A nanobody against a BMC domain protein from Burkholderiales

The target is a BMC domain-containing protein from Burkholderiales, a member of a family known for forming the shells of bacterial microcompartments.

The target sequence, possibly one domain of the protein, is: MADNAYGFLEVKGLVTAVVAADAMVKSAYVRLQAQIQTDPGLITLVVAGDIGACSAAVEAGRTAALGVGEVLSDRVMGRPDPGIDLFF

The starting nanobody (VHH), of 117 residues, is: EVQLVESGGGLVQPGGSLTLSCAASGFPVSRAFLAWYRQAPGKKRELVAFITLSGGTDYMDSVKGRFTISRDNAKNSVYLQMNSLRAEDTAVYYCAALSIDLGELSWGQGTLVTVSS

The site spans a set of strands and the loop at the target's C-terminus. The strands present nonpolar residues such as F8, I36, L72 and M77 alongside the charged E10, D39 and R75, while the loop mixes the acidic D81 and D85 with I84, L86, F87 and F88. The nanobody meets this surface with its three complementarity-determining regions (CDRs) and with framework residues Y37 and W107. All structures and effects on binding here are computed estimates, untested by experiment. Each design is made from, and compared with, the best one so far, called the incumbent.

The first design carries the CDR3 swap I100P, and it underperforms the start in silico. The binder's I100 rests against target F8 and R75, and with proline there the nanobody has no reliable modeled placement. Proline shortens the side chain and restricts the backbone, either of which could disturb this loop. The start remains the incumbent.

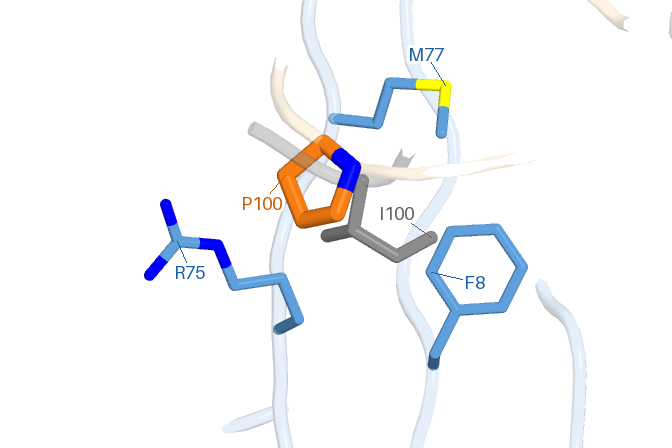
I100P is laid onto the earlier design's pose near target F8, R75 and M77, with the old side chain in gray, the new one in orange and target residues in blue. The close-ups each come from a single predicted structure, whose polar contacts are dashed; the text goes by what most predictions agree on, which may be fewer bonds.

With S54A in CDR2, predicted affinity is higher. The binder's serine hydrogen bonds to target E10 through both backbone and side chain, and touches L72. Alanine keeps the backbone bond and lies against E10 and L72, while binder A96 loses its contact with target F87. The hydroxyl appears dispensable, perhaps because its bond does not repay the cost of removing it from water. This design becomes the incumbent.

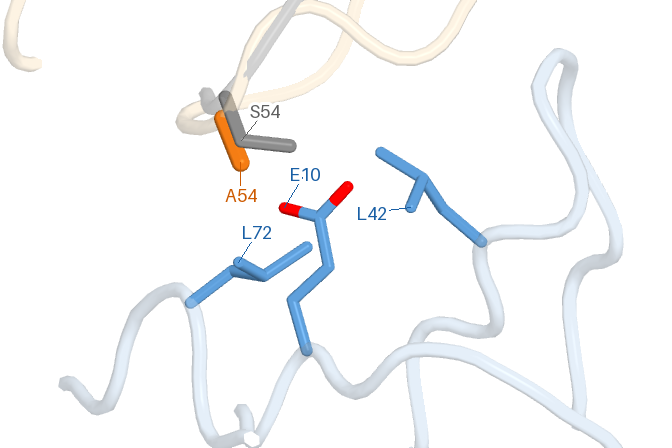
S54A is shown beside target E10, L42 and L72.

I100P, made again on the new incumbent, is predicted to be very harmful. Isoleucine still leans on target F8 and R75 in the parent, and the proline variant again cannot be placed with confidence. Alanine at binder position 54 evidently does not help CDR3 accept proline.

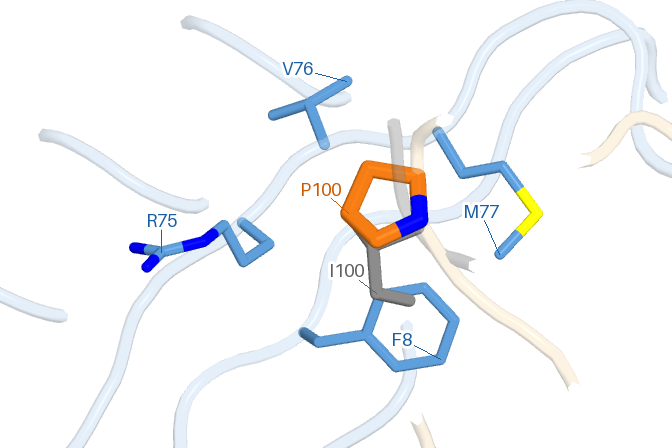
I100P is superimposed on the earlier design's pose, with target F8, R75, V76 and M77.

The CDR2 swap L53R underperforms by a wide margin in silico. Binder L53 sits against target S73, and the arginine variant has no dependable pose. Target R75 is nearby, so charge repulsion is a plausible cause, as is the extra length of the side chain.

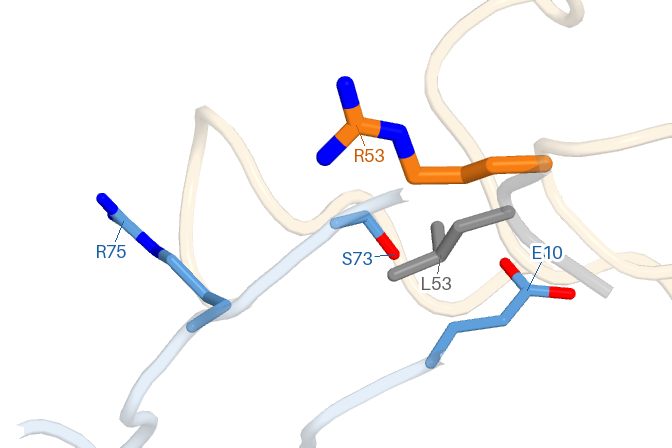
L53R appears with target E10, S73 and R75.

For L34V+G55D+L98N, predicted affinity is much lower. Binder L34 and G55 only graze target F87 and D39, respectively, whereas L98 in CDR3 nests among M77, I84, F87 and F88. The variant yields no trustworthy complex. A polar amide in that hydrophobic cluster is a likely cost, but the design also puts an acid near target D39, and the swaps cannot be judged separately.

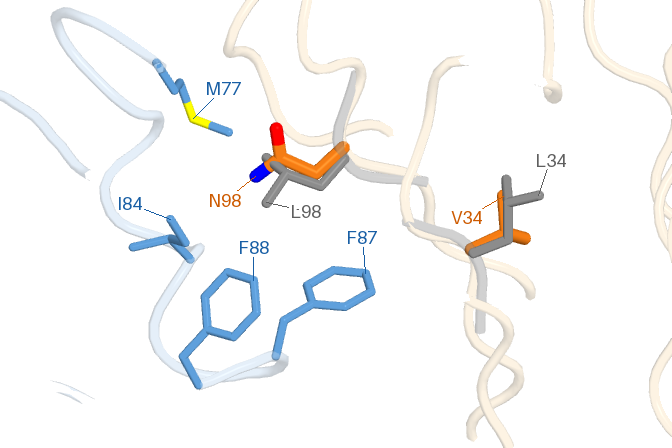
L98N and L34V are laid onto the earlier design's pose near target M77, I84, F87 and F88.

T57S in CDR2 is predicted to be harmless, with no clear gain. Either residue makes a backbone-to-backbone hydrogen bond with target D39, and binder I100 adds a contact with target M77 in the variant. A bond between main chains has little need of threonine's methyl group, which probably explains the tolerance. The incumbent keeps T57.

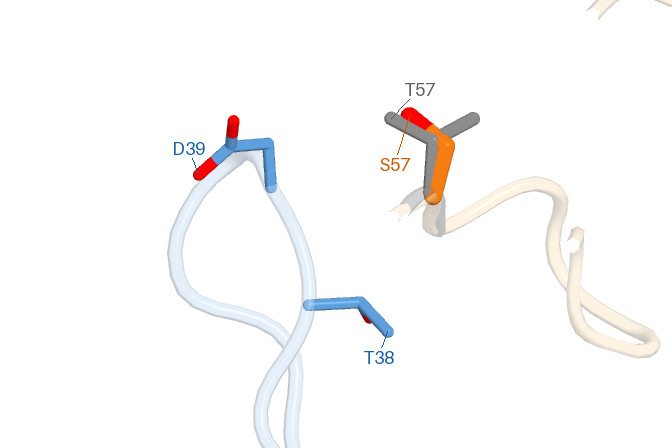
T57S is shown next to target T38 and D39.

The design A35L+F50H+A54D strongly underperforms in silico. In the incumbent, binder A35 and F50 both touch target F87, and A54 lies against E10 and L72. The variant's placement is uncertain, but each swap has a possible cost: leucine may crowd F87, histidine is a more polar partner for it, and aspartate brings a negative charge up to E10.

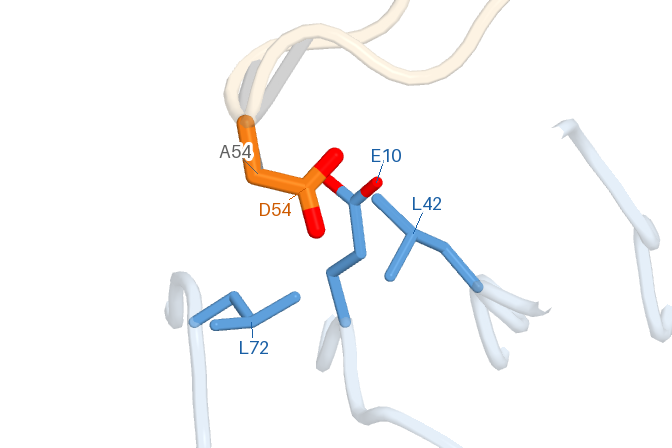
A54D is overlaid on the earlier design's pose beside target E10, L42 and L72.

G103Y+L105I, both in CDR3, lowers predicted affinity. The backbones of binder G103 and L105 hydrogen bond to target D81, and L105 also lies along D81, G83 and F87. No convincing pose emerges for the variant. Glycine permits turns that other residues resist, and isoleucine branches close to the main chain, so either swap might distort the stretch that holds D81.

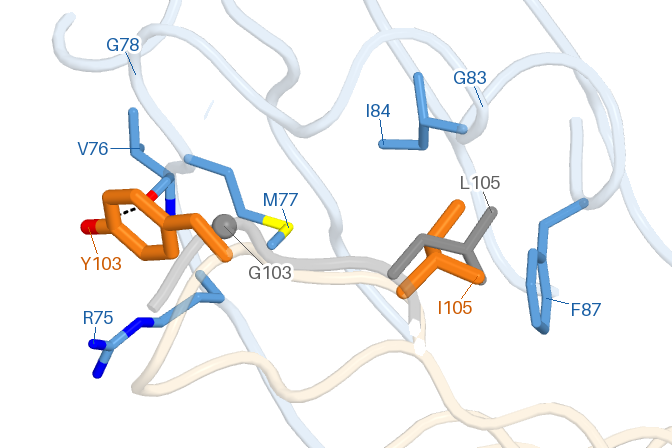
L105I and G103Y are drawn with target residues including M77, G83, I84 and F87.

L34G+L98D is predicted to be severely harmful. Binder L34 has only a marginal contact with target F87, but L98 occupies the cluster of M77, I84, F87 and F88, and the variant cannot be positioned reliably. Burying a carboxylate among those side chains would be costly. Glycine at 34 may also loosen the nanobody's own core, into which this position usually points.

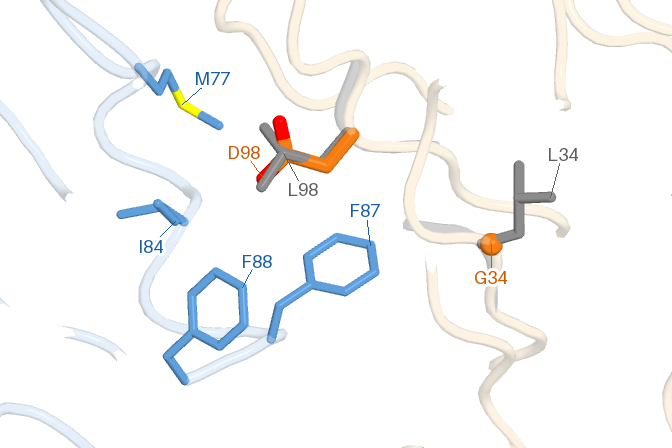
L98D and L34G are laid onto the earlier design's pose with target M77, I84, F87 and F88.

Predicted affinity falls steeply with the single CDR2 swap F50G. The binder's ring meets target F87 in the incumbent, and without it the model finds no secure arrangement. Because nothing else changes, the result suggests that position 50 needs a side chain to fill the space against the target's nonpolar surface.

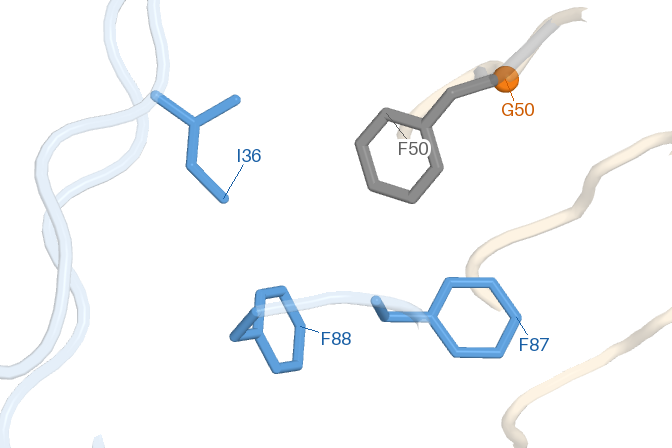
F50G is superimposed on the earlier design's pose near target I36, F87 and F88.

R31G in CDR1 outperforms the incumbent in silico. Binder R31 presses against target R75, bringing like charges together, whereas glycine hardly reaches it. In the new model binder D101 forms a salt bridge with R75, and I100 gains contact with target M77. Removing the arginine probably relieves repulsion and frees R75 to pair with an acid. The incumbent now carries R31G+S54A.

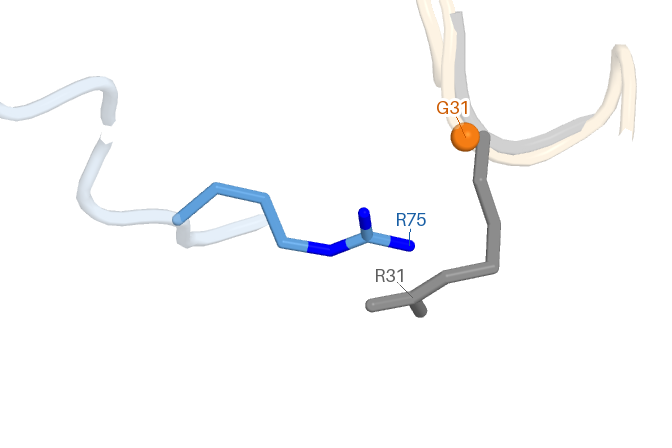
R31G is shown opposite target R75.

The pair D58K+I100P is predicted to be helpful. Binder P100 touches target F8, R75 and M77 just as isoleucine does, and position 58 stays peripheral, brushing Q37 and T38 and now I36. Binder T52 settles against target E10, while L105 loses its backbone bond to D81. Proline is predicted to be harmful in both earlier designs that retain R31, so the altered surroundings of R75 may be what accommodates it, or K58 may offset its cost. Neither swap can be credited alone, and both are carried forward.

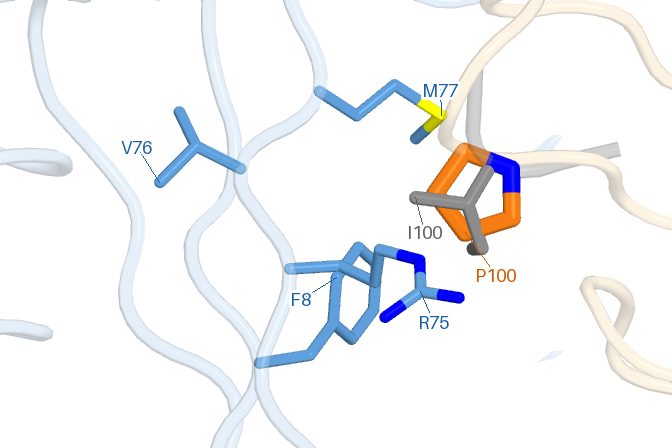
I100P appears among target F8, R75, V76 and M77.

With F33S+L98K+S99K, predicted affinity is far lower. Binder F33 in CDR1 covers target F8, T44 and F87, L98 fills the adjoining hydrophobic cluster, and S99 just skims M77. The variant has no well-defined pose. Losing an aromatic ring while placing a charge in the cluster probably undermines the center of the interface, though each swap's share is unknown.

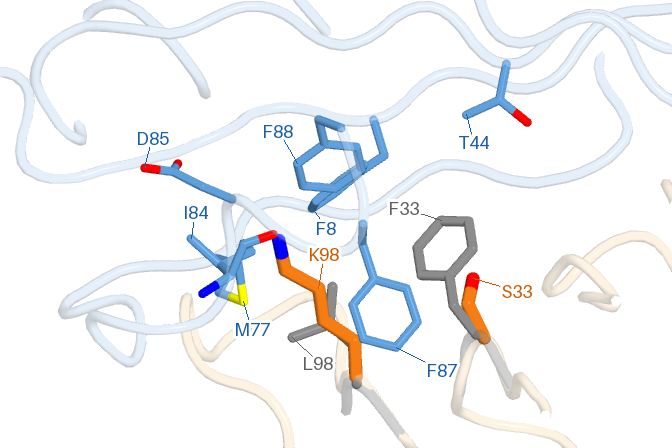
L98K and F33S are overlaid on the earlier design's pose with target residues including F8, T44, M77, I84, F87 and F88.

F50M+K58S+L105K outperforms the incumbent in silico. Binder F50 touches target I36, T38 and F87, whereas methionine lies against F87 and F88. L105 contacts D81, G83 and F87, whereas lysine runs along I84 and F87 and hydrogen bonds to the backbone of D85. Position 58 remains at the margin. Elsewhere binder L98 gains target L86, Y37 loses its bond to the L86 backbone, T52 sits less snugly against E10, and E104 approaches the like charge of D81. Flexible side chains may follow the target's loop better, but the predicted gain belongs to the three swaps together, and all enter the incumbent.

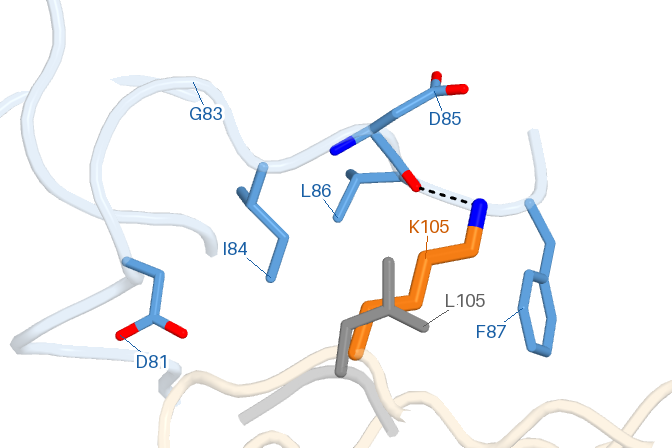
L105K is shown along target D81, G83, I84, D85, L86 and F87.

S58K+G103A+E104R is predicted to be highly harmful. Binder A103 lacks glycine's backbone bond to target D81 and only grazes P80 and D81. R104 removes the clash of charges with D81 but forms no salt bridge, merely brushing I84, and K58 stays peripheral. Binder F33 and M50 both lose target F88 and P100 loses F8, although Y37 regains its bond to L86. A change in the shape of CDR3 that spreads across the interface could account for this.

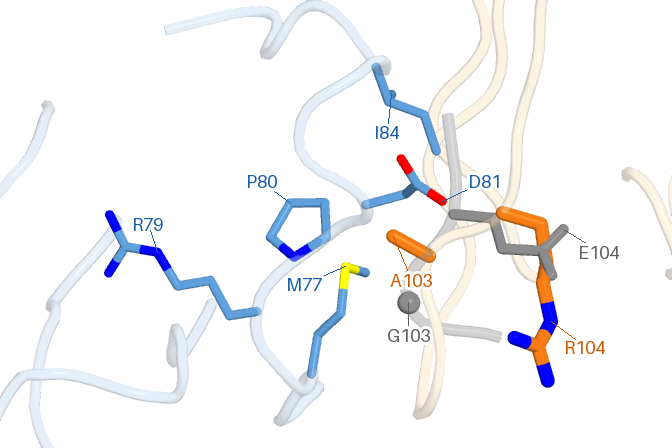
G103A and E104R are drawn with target M77, R79, P80, D81 and I84.

The design F33I+T52H underperforms heavily in silico. Binder F33 spans target F8, T44, F87 and F88 in the incumbent, and T52 hydrogen bonds to E10. The modeled variant is too uncertain to supply new contacts. Isoleucine probably cannot cover the same area as the ring, and histidine may be too large for threonine's place.

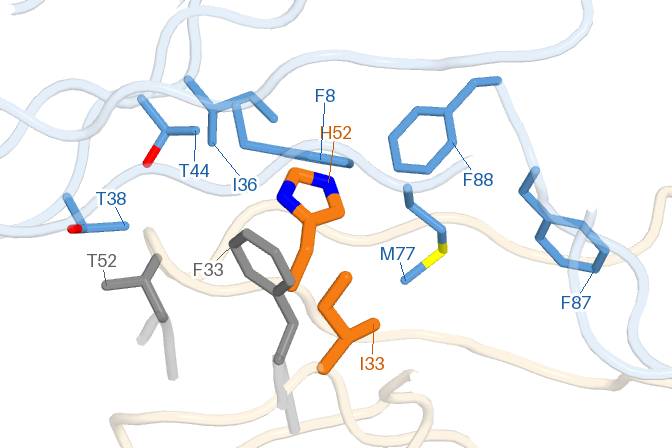
F33I and T52H appear with target residues including F8, T38, T44, F87 and F88.

Predicted affinity is lower with K105Y. Tyrosine touches target G83 and F87 but gives up lysine's contact with I84 and its bond to the D85 backbone. Binder Y37 shifts from target F87 to L86, M50 gains I36, and both F33 and M50 lose F88. The rigid ring seems a poor substitute for a flexible chain that can lie on nonpolar residues and still donate a hydrogen bond at its tip.

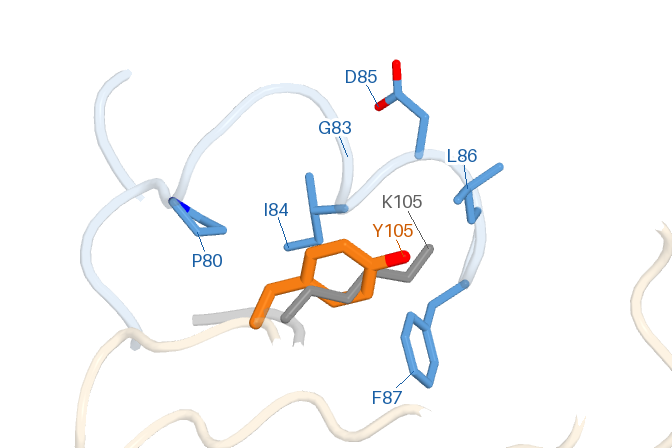
K105Y is shown beside target P80, G83, I84, D85, L86 and F87.

M50I is predicted to be very harmful. Methionine reaches target F87 and F88, whereas isoleucine makes only glancing contact with I36, T38 and F87. Binder F33, L53 and L98 lose target F88, S73 and L86, respectively, although G31 gains a backbone bond to R75 and Y37 a contact with L86. The two side chains are similar in size and both hydrophobic, so shape and reach are the likely difference.

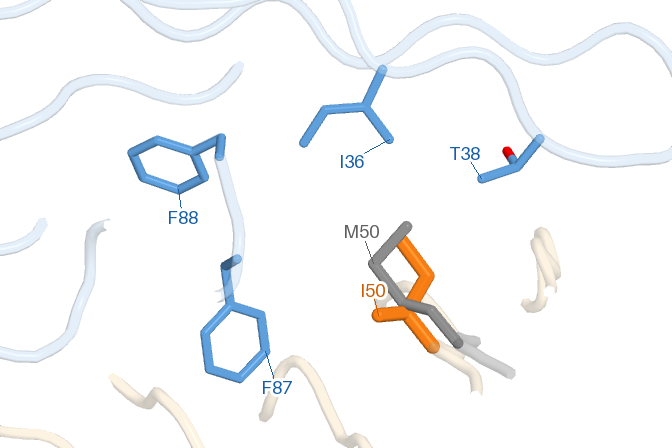
M50I is drawn with target I36, T38, F87 and F88.

K105A underperforms the incumbent in silico. Alanine sits by target D81 and G83, without lysine's contacts to I84, F87 and the D85 backbone. Binder Y37 and W107 engage target L86, but Y37 loses F87, M50 loses F88 and L98 loses L86. Together with the tyrosine result, this suggests that lysine's length and polar tip suit the position.

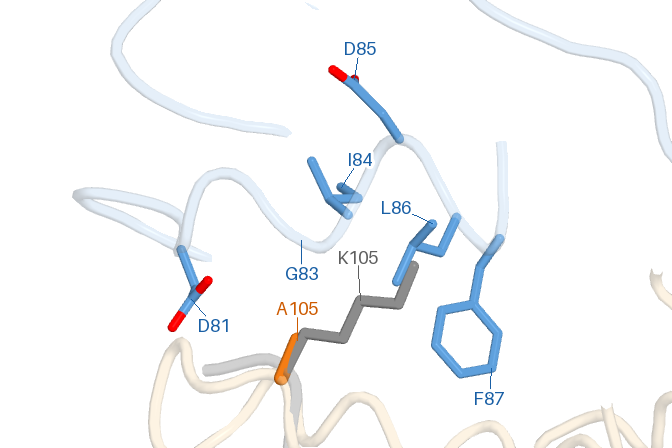
K105A appears along target D81, G83, I84, D85, L86 and F87.

The best design overall is the incumbent produced by F50M+K58S+L105K. It differs from the start by R31G+F50M+S54A+D58S+I100P+L105K, its predicted affinity is far higher, and its interface is modeled with confidence.

Its sequence is: EVQLVESGGGLVQPGGSLTLSCAASGFPVSGAFLAWYRQAPGKKRELVAMITLAGGTSYMDSVKGRFTISRDNAKNSVYLQMNSLRAEDTAVYYCAALSPDLGEKSWGQGTLVTVSS

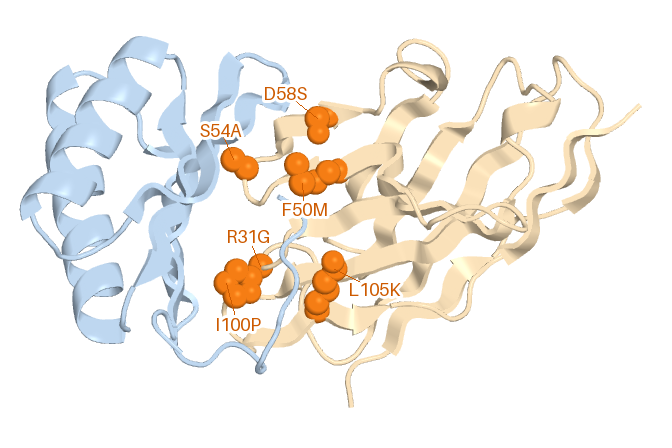
The whole final complex is shown with the target in pale blue, the binder in pale orange and the side chains that differ from the start as orange spheres.

The predictions favor a binder with a hydrophobic center built around target F87 and F88. That means an aromatic ring at binder position 33, leucine at 98 and a nonpolar side chain with reach at 50, where methionine or phenylalanine serves and glycine or isoleucine does not. Binder A35, Y37 and A96 complete the enclosure of F87. Along the target's loop, the models favor glycine at 103, whose backbone bonds to D81, and lysine over tyrosine or alanine at 105.

On the strands, the favored binder offers T52 and a small A54 to target E10, and a backbone bond to D39 from position 57, where threonine and serine do equally well. Near target R75 it has glycine at 31, leucine at 53 and an acid at 101. Position 100 supplies nonpolar contact with target F8 and M77, but proline there appears only conditionally acceptable, entering the incumbent after R31G and together with D58K. The predictions argue against arginine near R75 and, on the less direct evidence of combined swaps, against polar or charged residues in the hydrophobic center, bulk or negative charge beside E10, and any larger residue at 103.